# An antibody Fv against a helical WXG100 surface

The binder covered a helical surface of a WXG100 family type VII secretion target from Streptomyces. This surface was rich in glutamate and aspartate, interspersed with neutral polar residues, an arginine, a lysine and a few hydrophobic side chains. All structures and changes in binding described here were predicted, and none was measured.

Target sequence: MPGLTRSEESATRNGISSTEEAFSNIQVCRQDVENTKMNLGNSYGGSDGKKYQELLQQWDDQAEVISKNLNDVISTLNETLRQNNLTQGSQQEAVDQEFSQAQSIFDSLRG

Starting Fv: VH: EVTLKESGPALVKPTQTLTLTCTFSGFSLSQKRVGVGWIRQPPGKALEWLANIDWDDEKYYNPSLKNRLTISKDTSKNQVVLTMTNMDPVDTATYYCARQLDTPFDVWGQGTMVTVSS VL: DIQMTQSPSSLSASVGDRVTITCLASEDVRLWLAWYQQKPGKAPKLLIYAARILQSGVPSRFSGSGSGTDYTLTISSLQPEDFATYYCQQDNDTPYTFGGGTKVEIK

Co-folded model of the target and the binder:
Amino acid sequence: MPGLTRSEESATRNGISSTEEAFSNIQVCRQDVENTKMNLGNSYGGSDGKKYQELLQQWDDQAEVISKNLNDVISTLNETLRQNNLTQGSQQEAVDQEFSQAQSIFDSLRG
Amino acid sequence: EVTLKESGPALVKPTQTLTLTCTFSGFSLSQKRVGVGWIRQPPGKALEWLANIDWDDEKYYNPSLKNRLTISKDTSKNQVVLTMTNMDPVDTATYYCARQLDTPFDVWGQGTMVTVSS
Amino acid sequence: DIQMTQSPSSLSASVGDRVTITCLASEDVRLWLAWYQQKPGKAPKLLIYAARILQSGVPSRFSGSGSGTDYTLTISSLQPEDFATYYCQQDNDTPYTFGGGTKVEIK
């Protein structure tokens, strides 16, 4: 068996799967927001429409940051599977930092 | 509705320069994270990416063709232009333009067949 | 440059079959993987982006899975309109690269 226990390996694989699902959900939301931005530009002019487009663009900028952070978490968790017991505490700290950053941005988007 | 359409010559002689224009509607290249790319497909063969130009005028070229390609845009006309120098019969292909929106190419033109022969 | 190896190059299947196509990247493409369908004489059509997300208007019998370097397109119940060539493409890094294609033919 690799250096991880079955319980630890299963928890790490579940964390990867959950993080990949979050990444995918954000991309779906980004697409919905982009379609809304385009519809506002095509259908509704004036200062209110432009303001909404700017707010939606700001939202997408934050969603992009979250997406990059989630990819970094996935990479770190995959490295944890490979390194079994060598630097598990150090990698967990990096994962925790990336999750904390992503959660803060998620909270601001949920507003 | 987002659409793109390729225009240019159907027949080009070897050594000549090919100029293709992509005219699009339903979006603007002034929009952040929007790009337009060119992809070609020789008859019966796989797709090959050629070049992209983004909203901020950043340009990307396939390194295998780097000295032969030039891409530019005219945002006011909703047009992107690809120029490919020193055409050869192996460059015979259908040429597509397509929109890139944060992700891969989500909307494609119908393509234009370009034949290179004497 | 990231090489995309697609398999099989062709397959024959019957209506109703489950079809699986694989795409291997030479390095991690971080879920930035797309699948396209192309019918003869037509432009490619985006089916799936970001490895798993169905493009609007694409039937739910299409699905994508995988991560890292290994990705899969699945058609759960093949329909007559699904006979086409399928391509994967990575958009993680330039140059953007496509797989060689998988032609799905009627048996």

Residues are numbered sequentially along each chain, not by an antibody scheme. Each design was made from, and compared with, the best design so far, called the reference.

## Charged contacts and the light-chain packing surface

Heavy-chain P104R with light-chain R30K was predicted to be severely damaging. In the starting Fv, heavy-chain P104 in CDR-H3 had no persistent target contact, while light-chain R30 in CDR-L1 lay against target N71 and formed a salt bridge with D72. The design gave no reliable binding pose, so its contacts could not explain the loss.

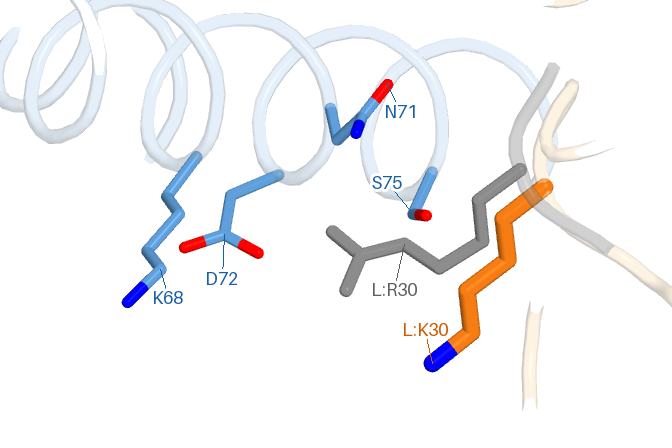
Light-chain R30K overlaid on the reference pose near target N71 and D72, with the old side chain gray, the new one orange and target residues blue. These views use one predicted model apiece and draw its polar contacts as dashes; the text goes by what most predictions agree on, which may be fewer bonds.

With heavy-chain K32D and light-chain D28T, predicted affinity decreased sharply. Heavy-chain K32 in CDR-H1 had rested on target Q57 and paired with D61, whereas light-chain D28 in CDR-L1 only grazed target S75. No dependable pose emerged, but charge reversal beside D61 would be expected to turn attraction into repulsion.

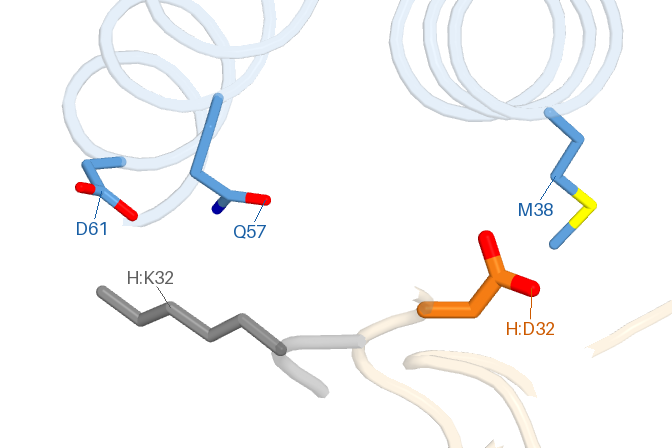
Heavy-chain K32D overlaid on the reference pose, beside target Q57 and D61.

Combining heavy-chain L101K with light-chain I53Y was predicted to be highly damaging. Heavy-chain L101 in CDR-H3 had leaned on target E34, and light-chain I53 in CDR-L2 on target S24, Q27 and V28. The design could not be placed confidently. Lysine might have paired with E34, but lost leucine packing or crowding by tyrosine may have outweighed any such gain.

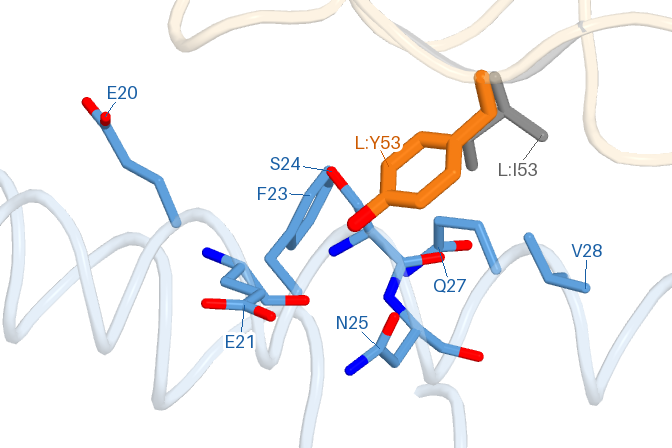
Light-chain I53Y superimposed on the reference pose, among target S24, Q27 and V28.

Heavy-chain R33L and light-chain W32P produced a large decrease in predicted affinity. Heavy-chain R33 in CDR-H1, although close to the positive target R30, had formed salt bridges with target D60, D61 and E64. Light-chain W32 in CDR-L1 had covered target F23 and Q27. The new pose was uncertain, but leucine cannot form salt bridges and proline lacks tryptophan's broad ring, so either change could have contributed.

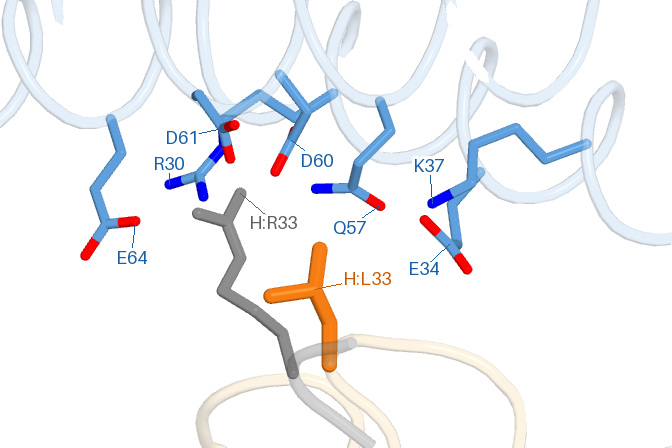
Heavy-chain R33L overlaid on the reference pose, facing target D60, D61 and E64.

The design carrying heavy-chain R33N and light-chain Y49F was predicted to be strongly damaging. Light-chain Y49, a framework residue, had only brushed target Q27, V28 and Q31. With no trustworthy pose, the cause remained an inference, though losing arginine's charge beside the acidic cluster seemed likelier than losing the tyrosine hydroxyl.

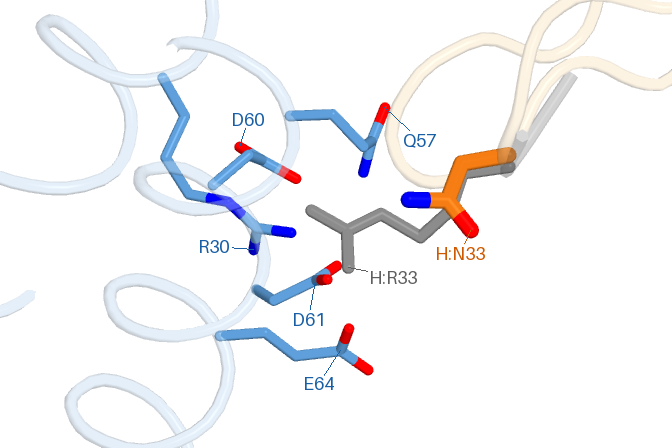
Heavy-chain R33N superimposed on the reference pose, near target D60, D61 and E64.

## CDR-H3 and the surrounding loops

Heavy-chain P104R with light-chain I53V was predicted to be strongly advantageous. Unlike proline, the long heavy-chain R104 reached target Q31 and formed a hydrogen bond. The smaller light-chain V53 still touched target S24 and V28 but no longer Q27. The new bond may have helped, yet P104R had fared badly alongside light-chain R30K, so it could not take sole credit. Both substitutions were carried into the new reference.

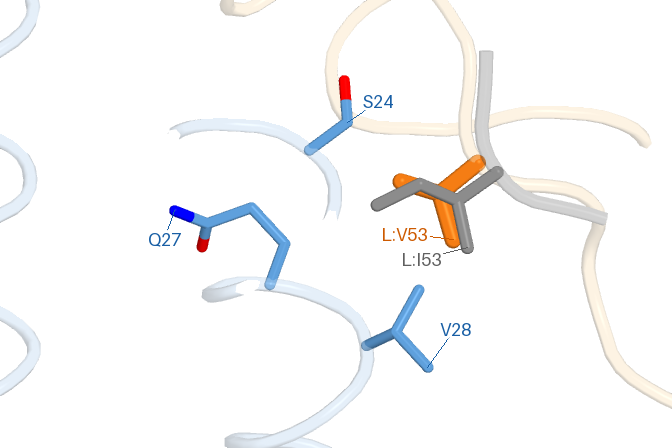
Light-chain I53V beside target S24, Q27 and V28.

After heavy-chain V34M and F105Y were introduced, predicted affinity increased. Neither original residue had touched the target consistently. Heavy-chain M34 in CDR-H1 made only glancing contact with target E34, and heavy-chain Y105 in CDR-H3 still had no lasting contact, so direct interactions did not explain the gain. This design became the reference.

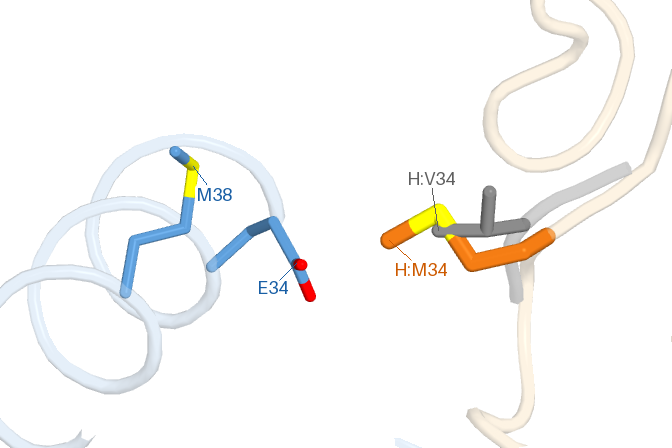
Heavy-chain V34M near target E34 and M38.

Heavy-chain D102A with light-chain L31I decreased predicted affinity greatly. Heavy-chain D102 in CDR-H3 had formed a salt bridge with target R30 while lying near the like-charged D60. Light-chain L31 in CDR-L1 had sat against target E20 and F23. No reliable pose was found. Losing the bridge may have cost more than relieving the repulsion gained, and isoleucine's different branching may have disturbed packing.

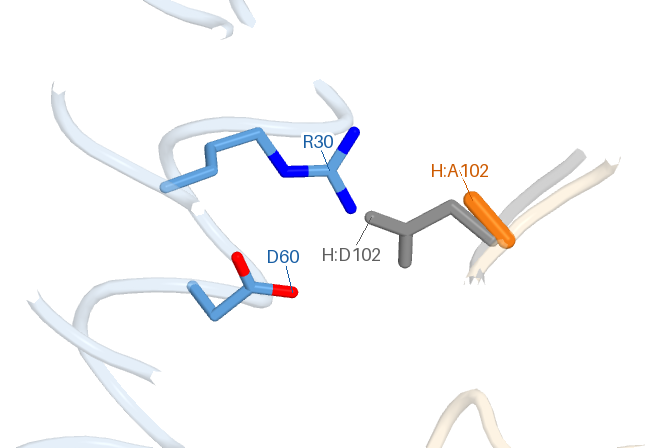
Heavy-chain D102A overlaid on the reference pose, with target R30 and D60.

## The acidic patches and their neighbours

Light-chain R30Y and W32Y together were predicted to be severely damaging. In the reference, light-chain R30 touched target N71, paired with D72 and now also hydrogen-bonded to S75. Its tyrosine replacement made only a backbone hydrogen bond with N71. Light-chain Y32 retained target F23 but lost Q27, suggesting that the smaller ring could not span both.

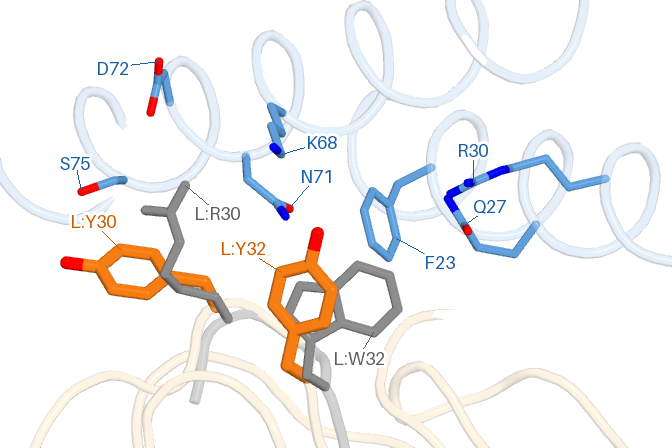
Light-chain R30Y and W32Y, with target F23, Q27, N71, D72 and S75.

For light-chain R30T with R52K, predicted affinity decreased. Light-chain T30 lay against target N71 and made a backbone hydrogen bond with it, but the D72 and S75 interactions disappeared. In CDR-L2, light-chain K52 preserved arginine's salt bridge with target E20 without its packing on that residue. Keeping this charge may have limited the loss.

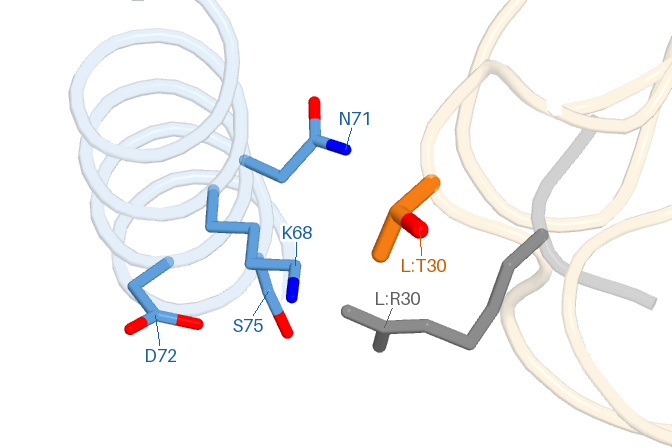
Light-chain R30T beside target N71, D72 and S75.

Pairing heavy-chain R33H with light-chain R30M was predicted to be highly damaging. In the reference, heavy-chain R33 formed salt bridges with target E34 and D60, lay against target R30 and D60, and hydrogen-bonded to the target R30 backbone. Histidine replaced this network with a hydrogen bond to target E64. Light-chain M30 kept only the packing on target N71, suggesting that length alone could not replace arginine. Elsewhere, light-chain Y49 gained a hydrogen bond to target Q31, and light-chain V53 lost contact with target S24.

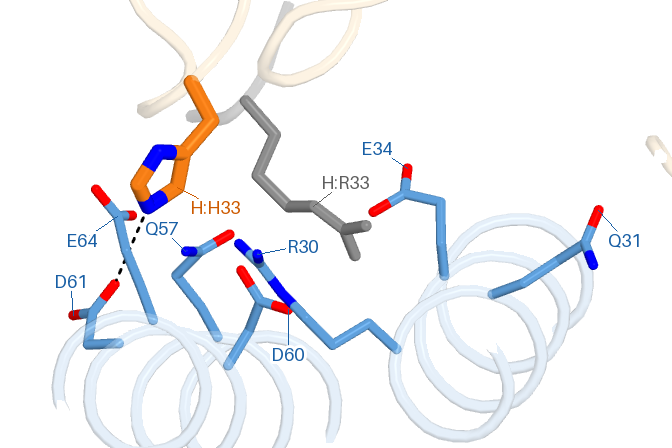
Heavy-chain R33H among target R30, E34, D60 and E64.

Light-chain L31N and R52T brought a steep decrease in predicted affinity. Both original residues had rested on target E20, with the leucine also touching F23 and the arginine supplying a salt bridge. The pose was unresolved, but small, neutral polar side chains probably sacrificed both hydrophobic packing and charge pairing.

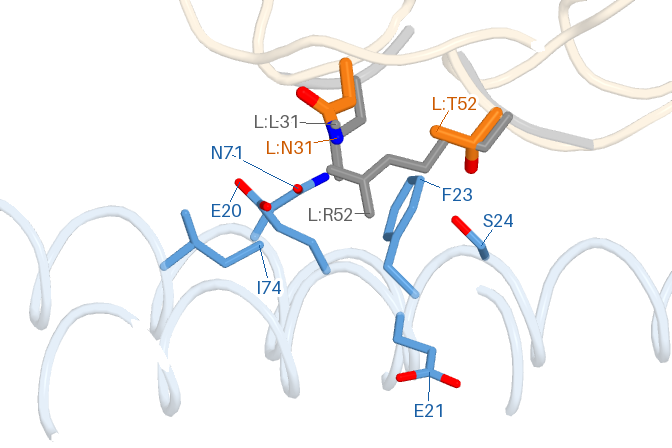
Light-chain L31N and R52T overlaid on the reference pose, near target E20 and F23.

Heavy-chain R33H with light-chain R30K was predicted to be damaging. Histidine again bonded to target E64, and heavy-chain D102 now lay near the like charge of target E64 instead of D60. Light-chain K30 made only a backbone hydrogen bond with target N71. The loss was smaller than in the otherwise identical methionine design, perhaps because positive charge suited this acidic region even without a salt bridge.

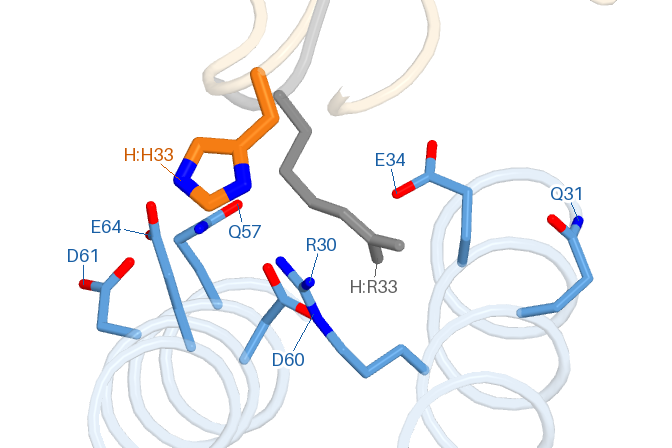
Heavy-chain R33H with target E34, D60, D61 and E64.

When heavy-chain R33D was combined with light-chain R52H, predicted affinity decreased sharply. Heavy-chain D33 placed negative charge near target D60 and E64, probably causing repulsion, and heavy-chain D102 again neighboured E64 instead of D60. Light-chain H52 exchanged the packing and salt bridge at target E20 for a hydrogen bond to S24. Light-chain W32 also lost contact with target Q27.

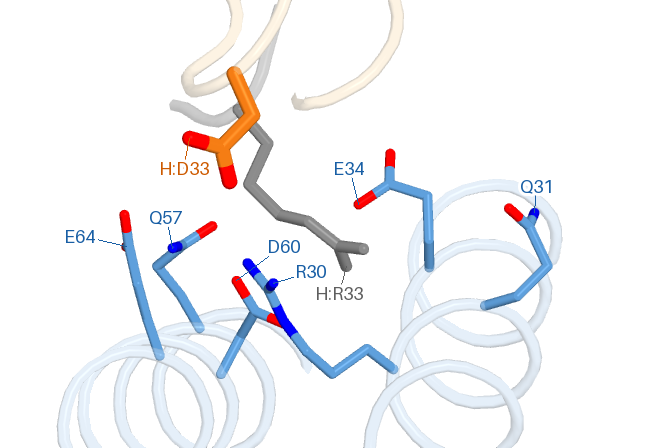
Heavy-chain R33D near target E34, D60 and E64.

Heavy-chain R104G with light-chain V53M was predicted to be severely damaging. Glycine had no side chain to maintain the hydrogen bond with target Q31 and may have loosened CDR-H3. Methionine may have fitted target S24 and V28 less well than the compact valine. Without a reliable pose, neither explanation could be checked.

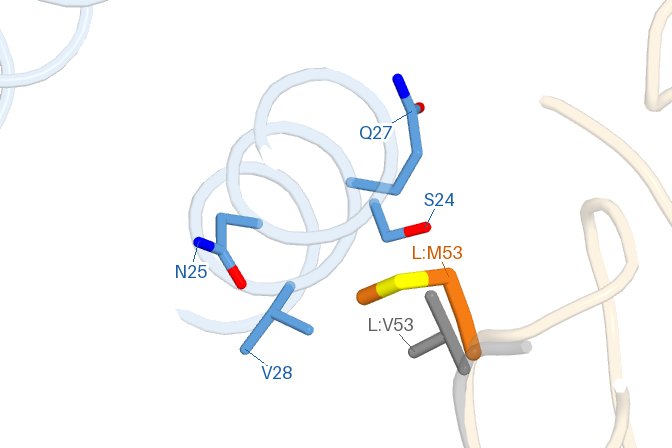
Light-chain V53M superimposed on the reference pose, beside target S24, Q27 and V28.

## The whole interface

The best design carried heavy-chain V34M, P104R and F105Y with light-chain I53V. Its predicted affinity was far above that of the starting Fv, and its interface was modelled with moderate confidence.

Final Fv: VH: EVTLKESGPALVKPTQTLTLTCTFSGFSLSQKRMGVGWIRQPPGKALEWLANIDWDDEKYYNPSLKNRLTISKDTSKNQVVLTMTNMDPVDTATYYCARQLDTRYDVWGQGTMVTVSS VL: DIQMTQSPSSLSASVGDRVTITCLASEDVRLWLAWYQQKPGKAPKLLIYAARVLQSGVPSRFSGSGSGTDYTLTISSLQPEDFATYYCQQDNDTPYTFGGGTKVEIK

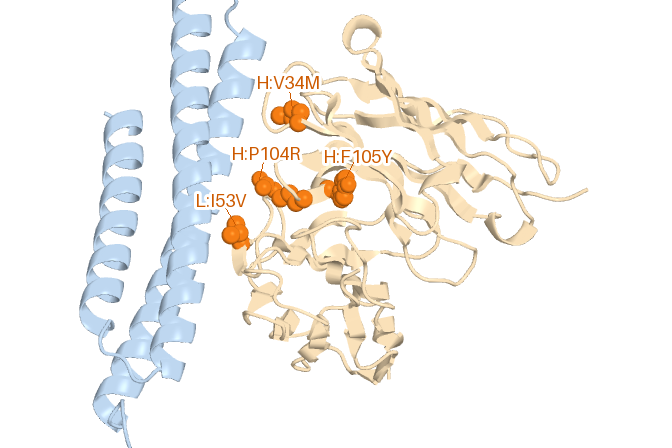
The final complex, with the target pale blue, the binder pale orange and the side chains that differ from the start shown as orange spheres.

Because substitutions came in pairs, preferences at single positions remained inferences. The predictions favored long, positive side chains facing the target's acids: heavy-chain K32 at target D61, heavy-chain R33 at E34 and D60, light-chain R30 at D72, and light-chain R52 at E20. They also favored an acid at heavy-chain 102, opposite target R30, and a far-reaching hydrogen-bond donor, arginine, at heavy-chain 104, opposite target Q31.

For packing, they favored heavy-chain L101 on target E34, light-chain L31 and W32 around target F23, and a compact valine at light-chain 53 against target S24 and V28. The changes to avoid, according to these predictions, were neutralizing or reversing paired charges, replacing interface arginines even with lysine, shrinking the tryptophan, and adding bulk at light-chain 53.